Nanobody Replacements Against a Streptomyces Dienelactone Hydrolase Domain

An arginine on a surface helix, with glutamate and proline nearby, marks this site on a dienelactone hydrolase domain-containing protein from Streptomyces. The binder is a 121-residue nanobody. All structures here are predicted, and every binding outcome is inferred from them rather than measured.

Target: MHGQSYGASVVGSRQIGGGGGGPEIFENLSPGMQALTPELAMRDAGAYLDWLAASPLVTDGPVGTTGYCMGGVLAIRTAAAYPDRIGAAASFHAGRLATDAEDSPHRLAGRSTAELYFGHADHDHLMSADQIASLERALDAEGVSYRSELYEGAQHGYTQADTAAYNSVADQRHWHNLLELFGRRL

Starting nanobody: EVQLVESGGGLVQAGGSLRLSCAASGRTISDYLVGWFRQAPGKERTFVARIRDSGSGTYYADSVKGRFTISRDNAKNTVYLQMNSLKPEDTAIYYCAASPYGYNSGSSRYWGQGTQVTVSS

Numbering is sequential along each chain, not by an antibody scheme. Each variant is made from and compared with the working design, the best so far, initially the starting nanobody.

1. Is predicted binding enhanced by the Y101F+Y103L variant? No, it is greatly diminished. In the working design's CDR3, Tyr101 rests on target Ala81 and Pro83, and Tyr103 on target Arg43. The replacements remove both hydroxyls and the ring at 103, which may suit arginine's flat charged group. The variant has no reliable pose, so the cause stays uncertain.

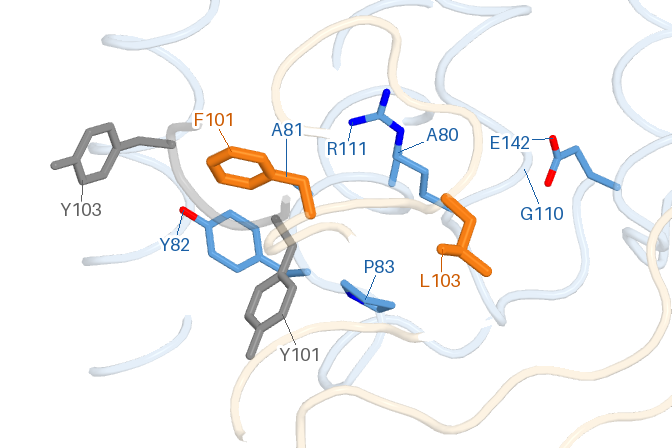
Y101F+Y103L is overlaid on the earlier pose near target Ala81, Tyr82 and Pro83, with old side chains gray, new ones orange and target residues blue. Throughout, dashed lines are the polar contacts of just the one model drawn; the discussion ignores those that don't recur across predictions.

2. Is R52I+R109Q predicted to bind better, worse or the same? Much worse. CDR2 Arg52 hydrogen-bonds to the backbone of target Pro83 and lies against Asp84 and Thr113. CDR3 Arg109 forms a salt bridge with target Glu142, despite the like charge of target Arg111 nearby. Removing positive charges beside acidic residues may be costly, but the variant cannot be placed confidently.

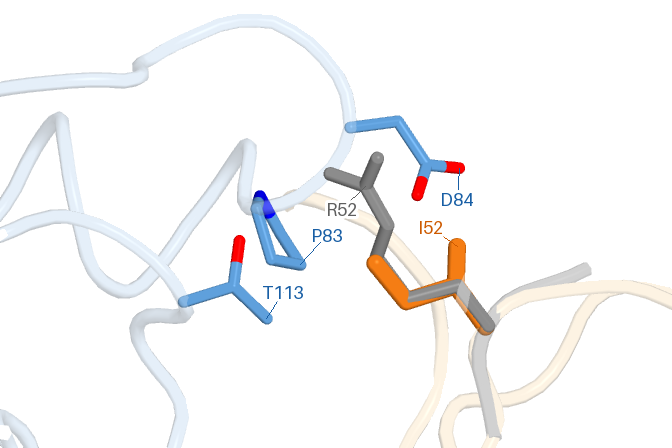
R52I is overlaid on the earlier pose beside target Pro83, Asp84 and Thr113.

3. How does P100E+Y103M stack up against the working design on predicted binding? Far behind it. CDR3 Pro100 only grazes target Arg111, but its rigid ring may shape the loop. Methionine meanwhile replaces the aromatic ring lying on target Arg43. With no dependable pose, either change could be responsible.

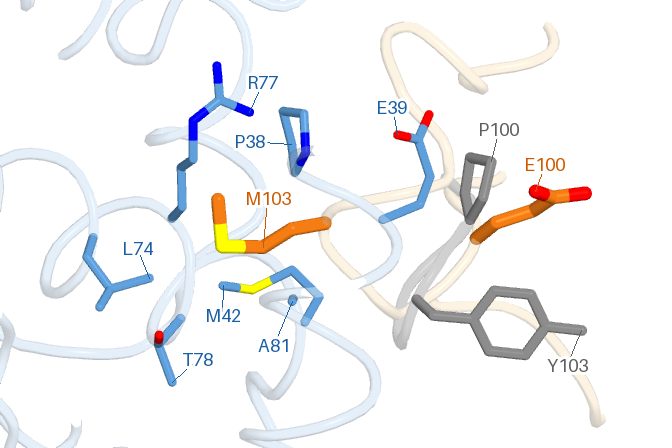
P100E+Y103M is overlaid on the earlier pose near target Glu39, Met42 and Ala81.

4. Is S99E+G102V a stronger or weaker predicted binder? Much weaker. CDR3 Ser99 touches target Arg111, while Gly102 makes a backbone-to-backbone hydrogen bond with target Ala81. Glutamate could attract arginine, yet no convincing pose emerges. It may be too long, or branched valine may disfavor the backbone shape that glycine allows.

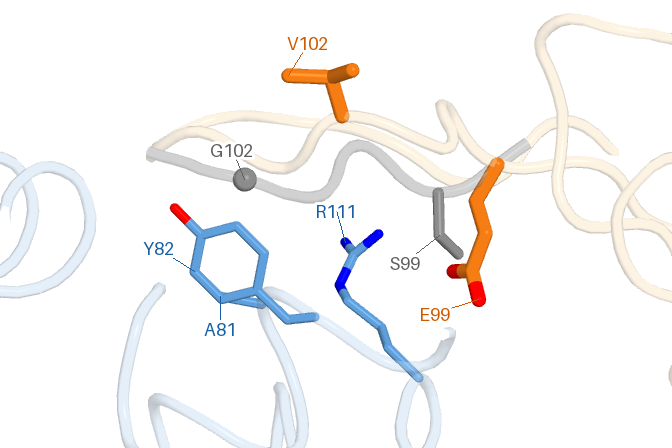
S99E+G102V is shown with target Ala81, Tyr82 and Arg111.

5. Does P100W+S105V enhance modelled binding? No, it sharply diminishes it. CDR3 Ser105 sits against target Ala81, and its backbone hydrogen-bonds to target Arg111, which binder Pro100 brushes. Both replacements add hydrophobic bulk that may crowd the loop, though the variant's placement is unresolved.

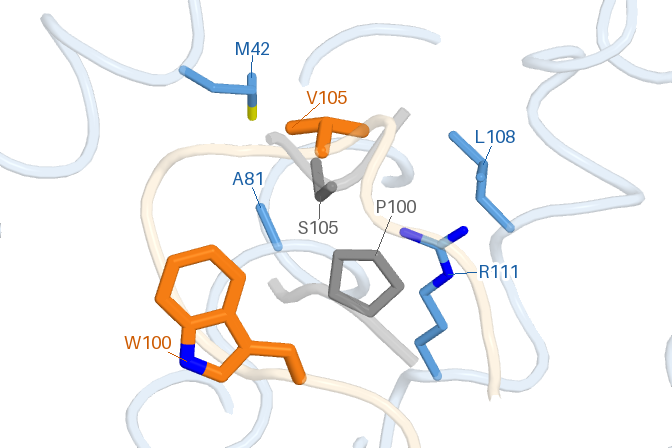
P100W+S105V is shown with target Met42, Ala81, Leu108 and Arg111.

6. Is R52E+Y59N better, worse or the same for predicted binding? Far worse. CDR2 Arg52 and Tyr59 both contact target Thr113. Glutamate cannot donate arginine's hydrogen bond to target Pro83 and may repel Asp84, while asparagine offers less packing surface than tyrosine. No trustworthy pose is available to check either idea.

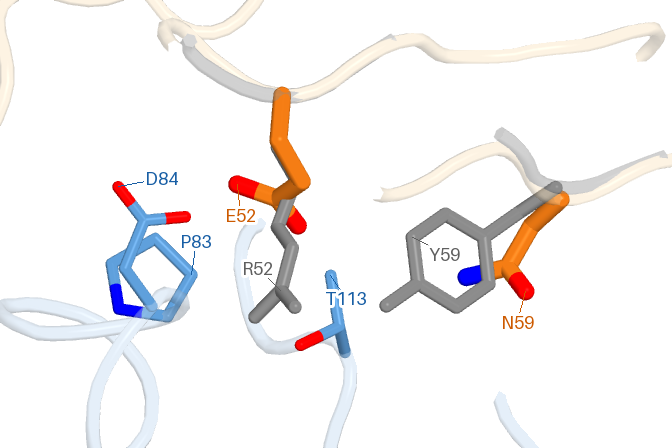
R52E+Y59N is overlaid on the earlier pose beside target Pro83, Asp84 and Thr113.

7. Where does L33D+Y59H stand on computed binding? Far behind the working design. CDR1 Leu33 leans on target Arg111, and CDR2 Tyr59 on target Thr113. Although aspartate complements arginine's charge, the variant finds no settled pose. Leucine's nonpolar contact may matter more than charge, or the smaller ring at 59 may be the cost.

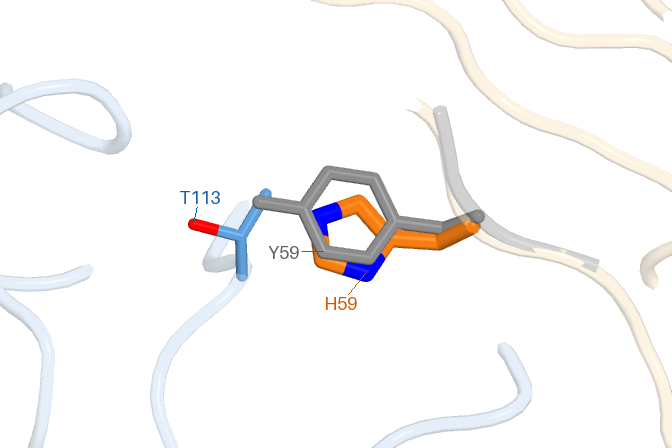
Y59H is overlaid on the earlier pose beside target Thr113.

8. Is G106P+S107N expected to bind more strongly or more weakly? Much more weakly. CDR3 Gly106 skims target Asp103 and Leu108, and the backbone of binder Ser107 hydrogen-bonds to target Arg111. Proline restricts backbone angles and could displace that neighboring bond, but the model is too uncertain to separate its effect from asparagine's.

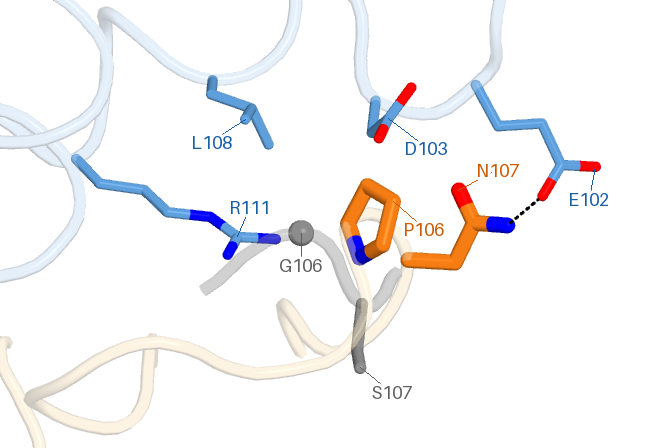
G106P+S107N is shown with target Asp103, Leu108 and Arg111.

9. Is predicted binding enhanced by L33S+R50I? No, it is heavily diminished. CDR2 Arg50 hydrogen-bonds to the target backbone at Gly110 and Glu142, which an isoleucine side chain cannot do. Serine also offers target Arg111 less surface than binder Leu33 does. Either loss is plausible, as the variant has no clear placement.

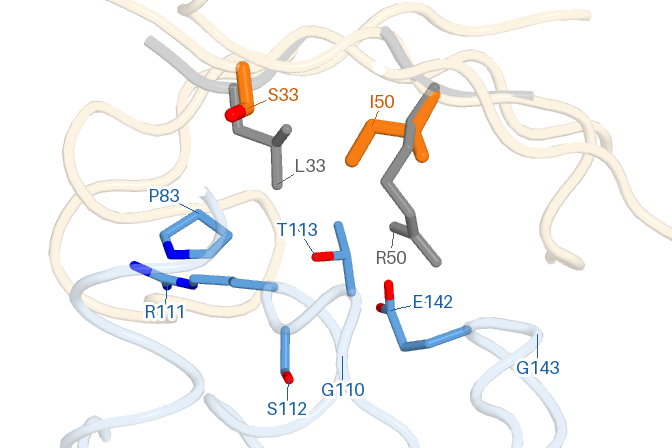
L33S+R50I is overlaid on the earlier pose near target Gly110, Arg111 and Glu142.

10. Is R52I+G106H predicted to bind better, worse or the same? Much better. Binder Ile52 gives up arginine's hydrogen bond and its contact with target Thr113, but packs against Pro83 and Asp84. Binder His106 reaches target Pro38 and Glu39, where glycine touched little, and binder Leu33 gains contact with target Pro83. Nonpolar packing around that proline may help. However, R52I also appears in variant 2, so its companion replacement evidently matters. This becomes the working design.

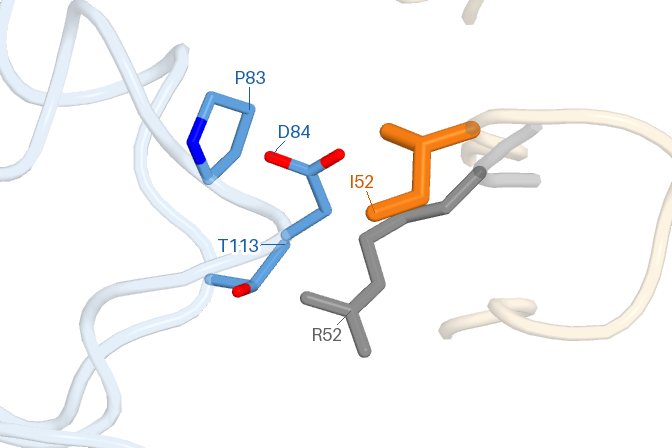
R52I is shown with target Pro83, Asp84 and Thr113.

11. How does H106G+S107H stack up on modelled binding? Ahead of the working design. Restoring glycine at binder position 106 gives up the contacts with target Pro38 and Glu39. Binder His107 keeps serine's backbone hydrogen bond to target Arg111 and adds packing against Asp103 and Leu108. A ring therefore seems more useful at 107 than at 106. This variant, still carrying Ile52, becomes the working design.

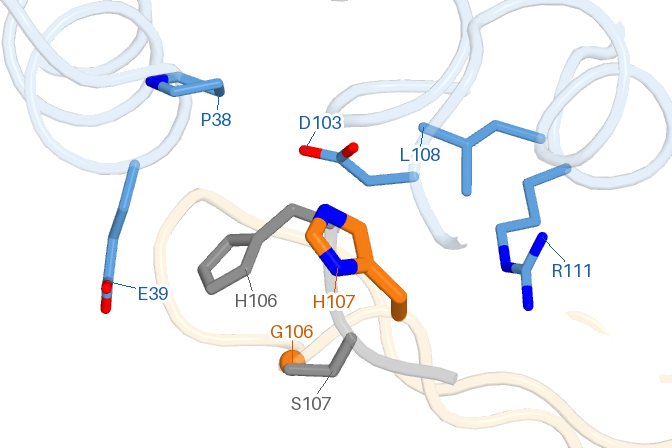
H106G+S107H is shown with target Pro38, Glu39, Asp103, Leu108 and Arg111.

12. Is L33Y+S99A a stronger or weaker predicted binder? Much weaker. Binder Tyr33 keeps leucine's contact with target Arg111, touches Gly110 and hydrogen-bonds to its backbone. Binder Ala99 rests on Arg111, which serine only brushes in the working design. Elsewhere, binder Arg50 gains a hydrogen bond to the backbone of target Ser112, while framework Glu44 loses a salt bridge with target Arg137. These mostly added contacts do not explain so large a drop.

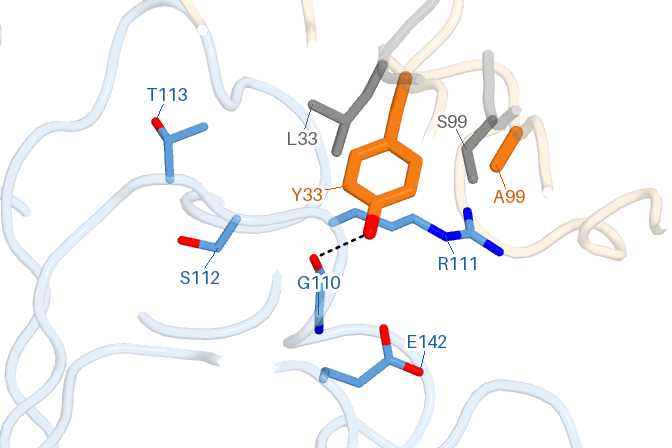
L33Y+S99A is shown with target Gly110, Arg111 and Ser112.

13. Does Y101E+H107Y enhance computed binding? No, it greatly diminishes it. Binder Tyr101 covers target Pro83 and Asp84, whereas Glu101 holds no lasting contact, perhaps because Asp84 repels it. Binder Tyr107 still lies on target Asp103 and Leu108 and hydrogen-bonds to Glu39, but loses the backbone bond to Arg111. Binder Tyr103 gains contact with target Glu39, and the framework Glu44 bridge disappears.

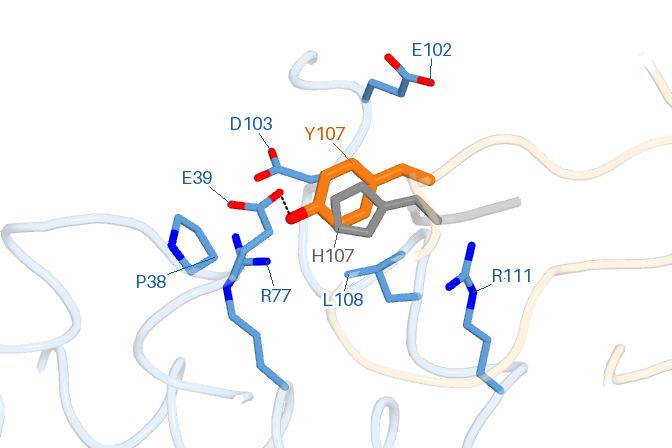
H107Y is shown with target Glu39, Asp103, Leu108 and Arg111.

14. Is Y101R+H107A better, worse or the same for predicted binding? Far worse. Binder Arg101 trades tyrosine's packing for a salt bridge with target Asp84. Binder Ala107 keeps the backbone bond to target Arg111 but no longer reaches Asp103 or Leu108, and the framework Glu44 bridge is lost again. A new charge pair apparently cannot make up for removing both rings.

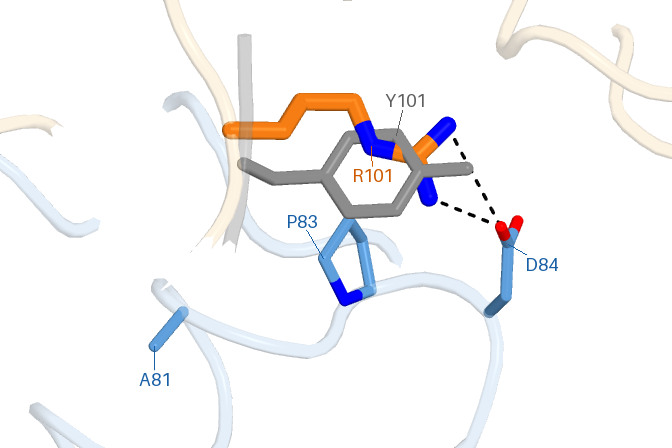
Y101R is shown with target Ala81, Pro83 and Asp84.

15. How does Y103N+H107Y compare on predicted binding? Roughly level, so the working design stays. Like tyrosine, binder Asn103 contacts target Met42 and Arg43 and hydrogen-bonds through its backbone to Tyr82. Binder Tyr107 preserves histidine's contacts and adds a hydrogen bond to target Arg77. The framework Glu44 bridge vanishes here too, so its loss alone probably does not explain the earlier drops. Tolerance of Tyr107 also points toward Y101E as the liability in variant 13.

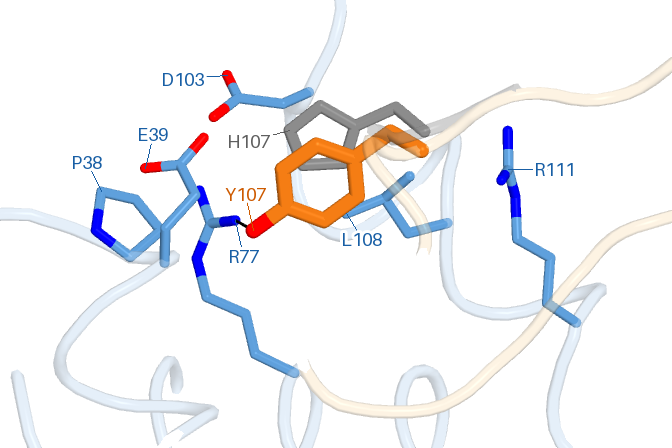
H107Y is shown with target Arg77, Asp103, Leu108 and Arg111.

The best design overall is variant 11. It differs from the start by R52I+S107H, has a confidently modelled interface and is predicted to bind far better.

Final nanobody: EVQLVESGGGLVQAGGSLRLSCAASGRTISDYLVGWFRQAPGKERTFVARIIDSGSGTYYADSVKGRFTISRDNAKNTVYLQMNSLKPEDTAIYYCAASPYGYNSGHSRYWGQGTQVTVSS

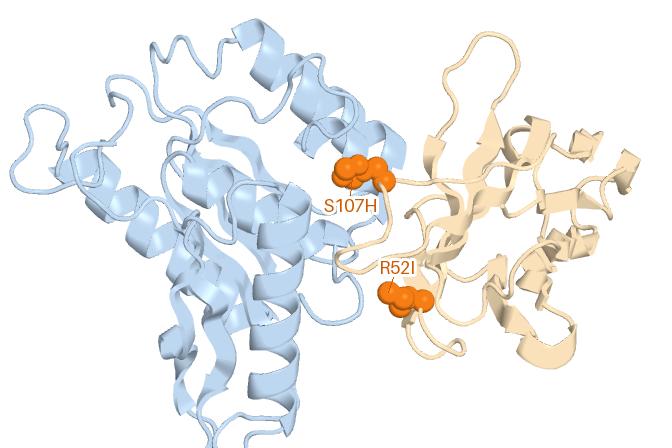
The whole final complex shows the target in pale blue and the binder in pale orange, with the R52I+S107H side chains as orange spheres.

The predictions favor a binder that covers target Pro83 and Asp84 with a nonpolar side chain at 52 and tyrosine at 101. At 107 they favor a ring against target Asp103 and Leu108, either histidine or, alongside binder Asn103, tyrosine. Target Arg111 is met by binder Leu33 and the backbone at 107. Binder Gly102 and residue 103 supply backbone hydrogen bonds to target Ala81 and Tyr82, and 103 need not be aromatic.

Around target Glu142, the favored design keeps binder Arg50 as a hydrogen-bond donor, Arg109 for a salt bridge, and framework Phe37 and Phe47 for packing. Binder Tyr59 stays against target Thr113. The predictions discourage charged residues at binder position 101, small polar or bulky residues at 33, loss of Arg50 or Arg109, and replacement of Pro100 or Gly102. Because every variant pairs two replacements, each single-position preference remains an inference.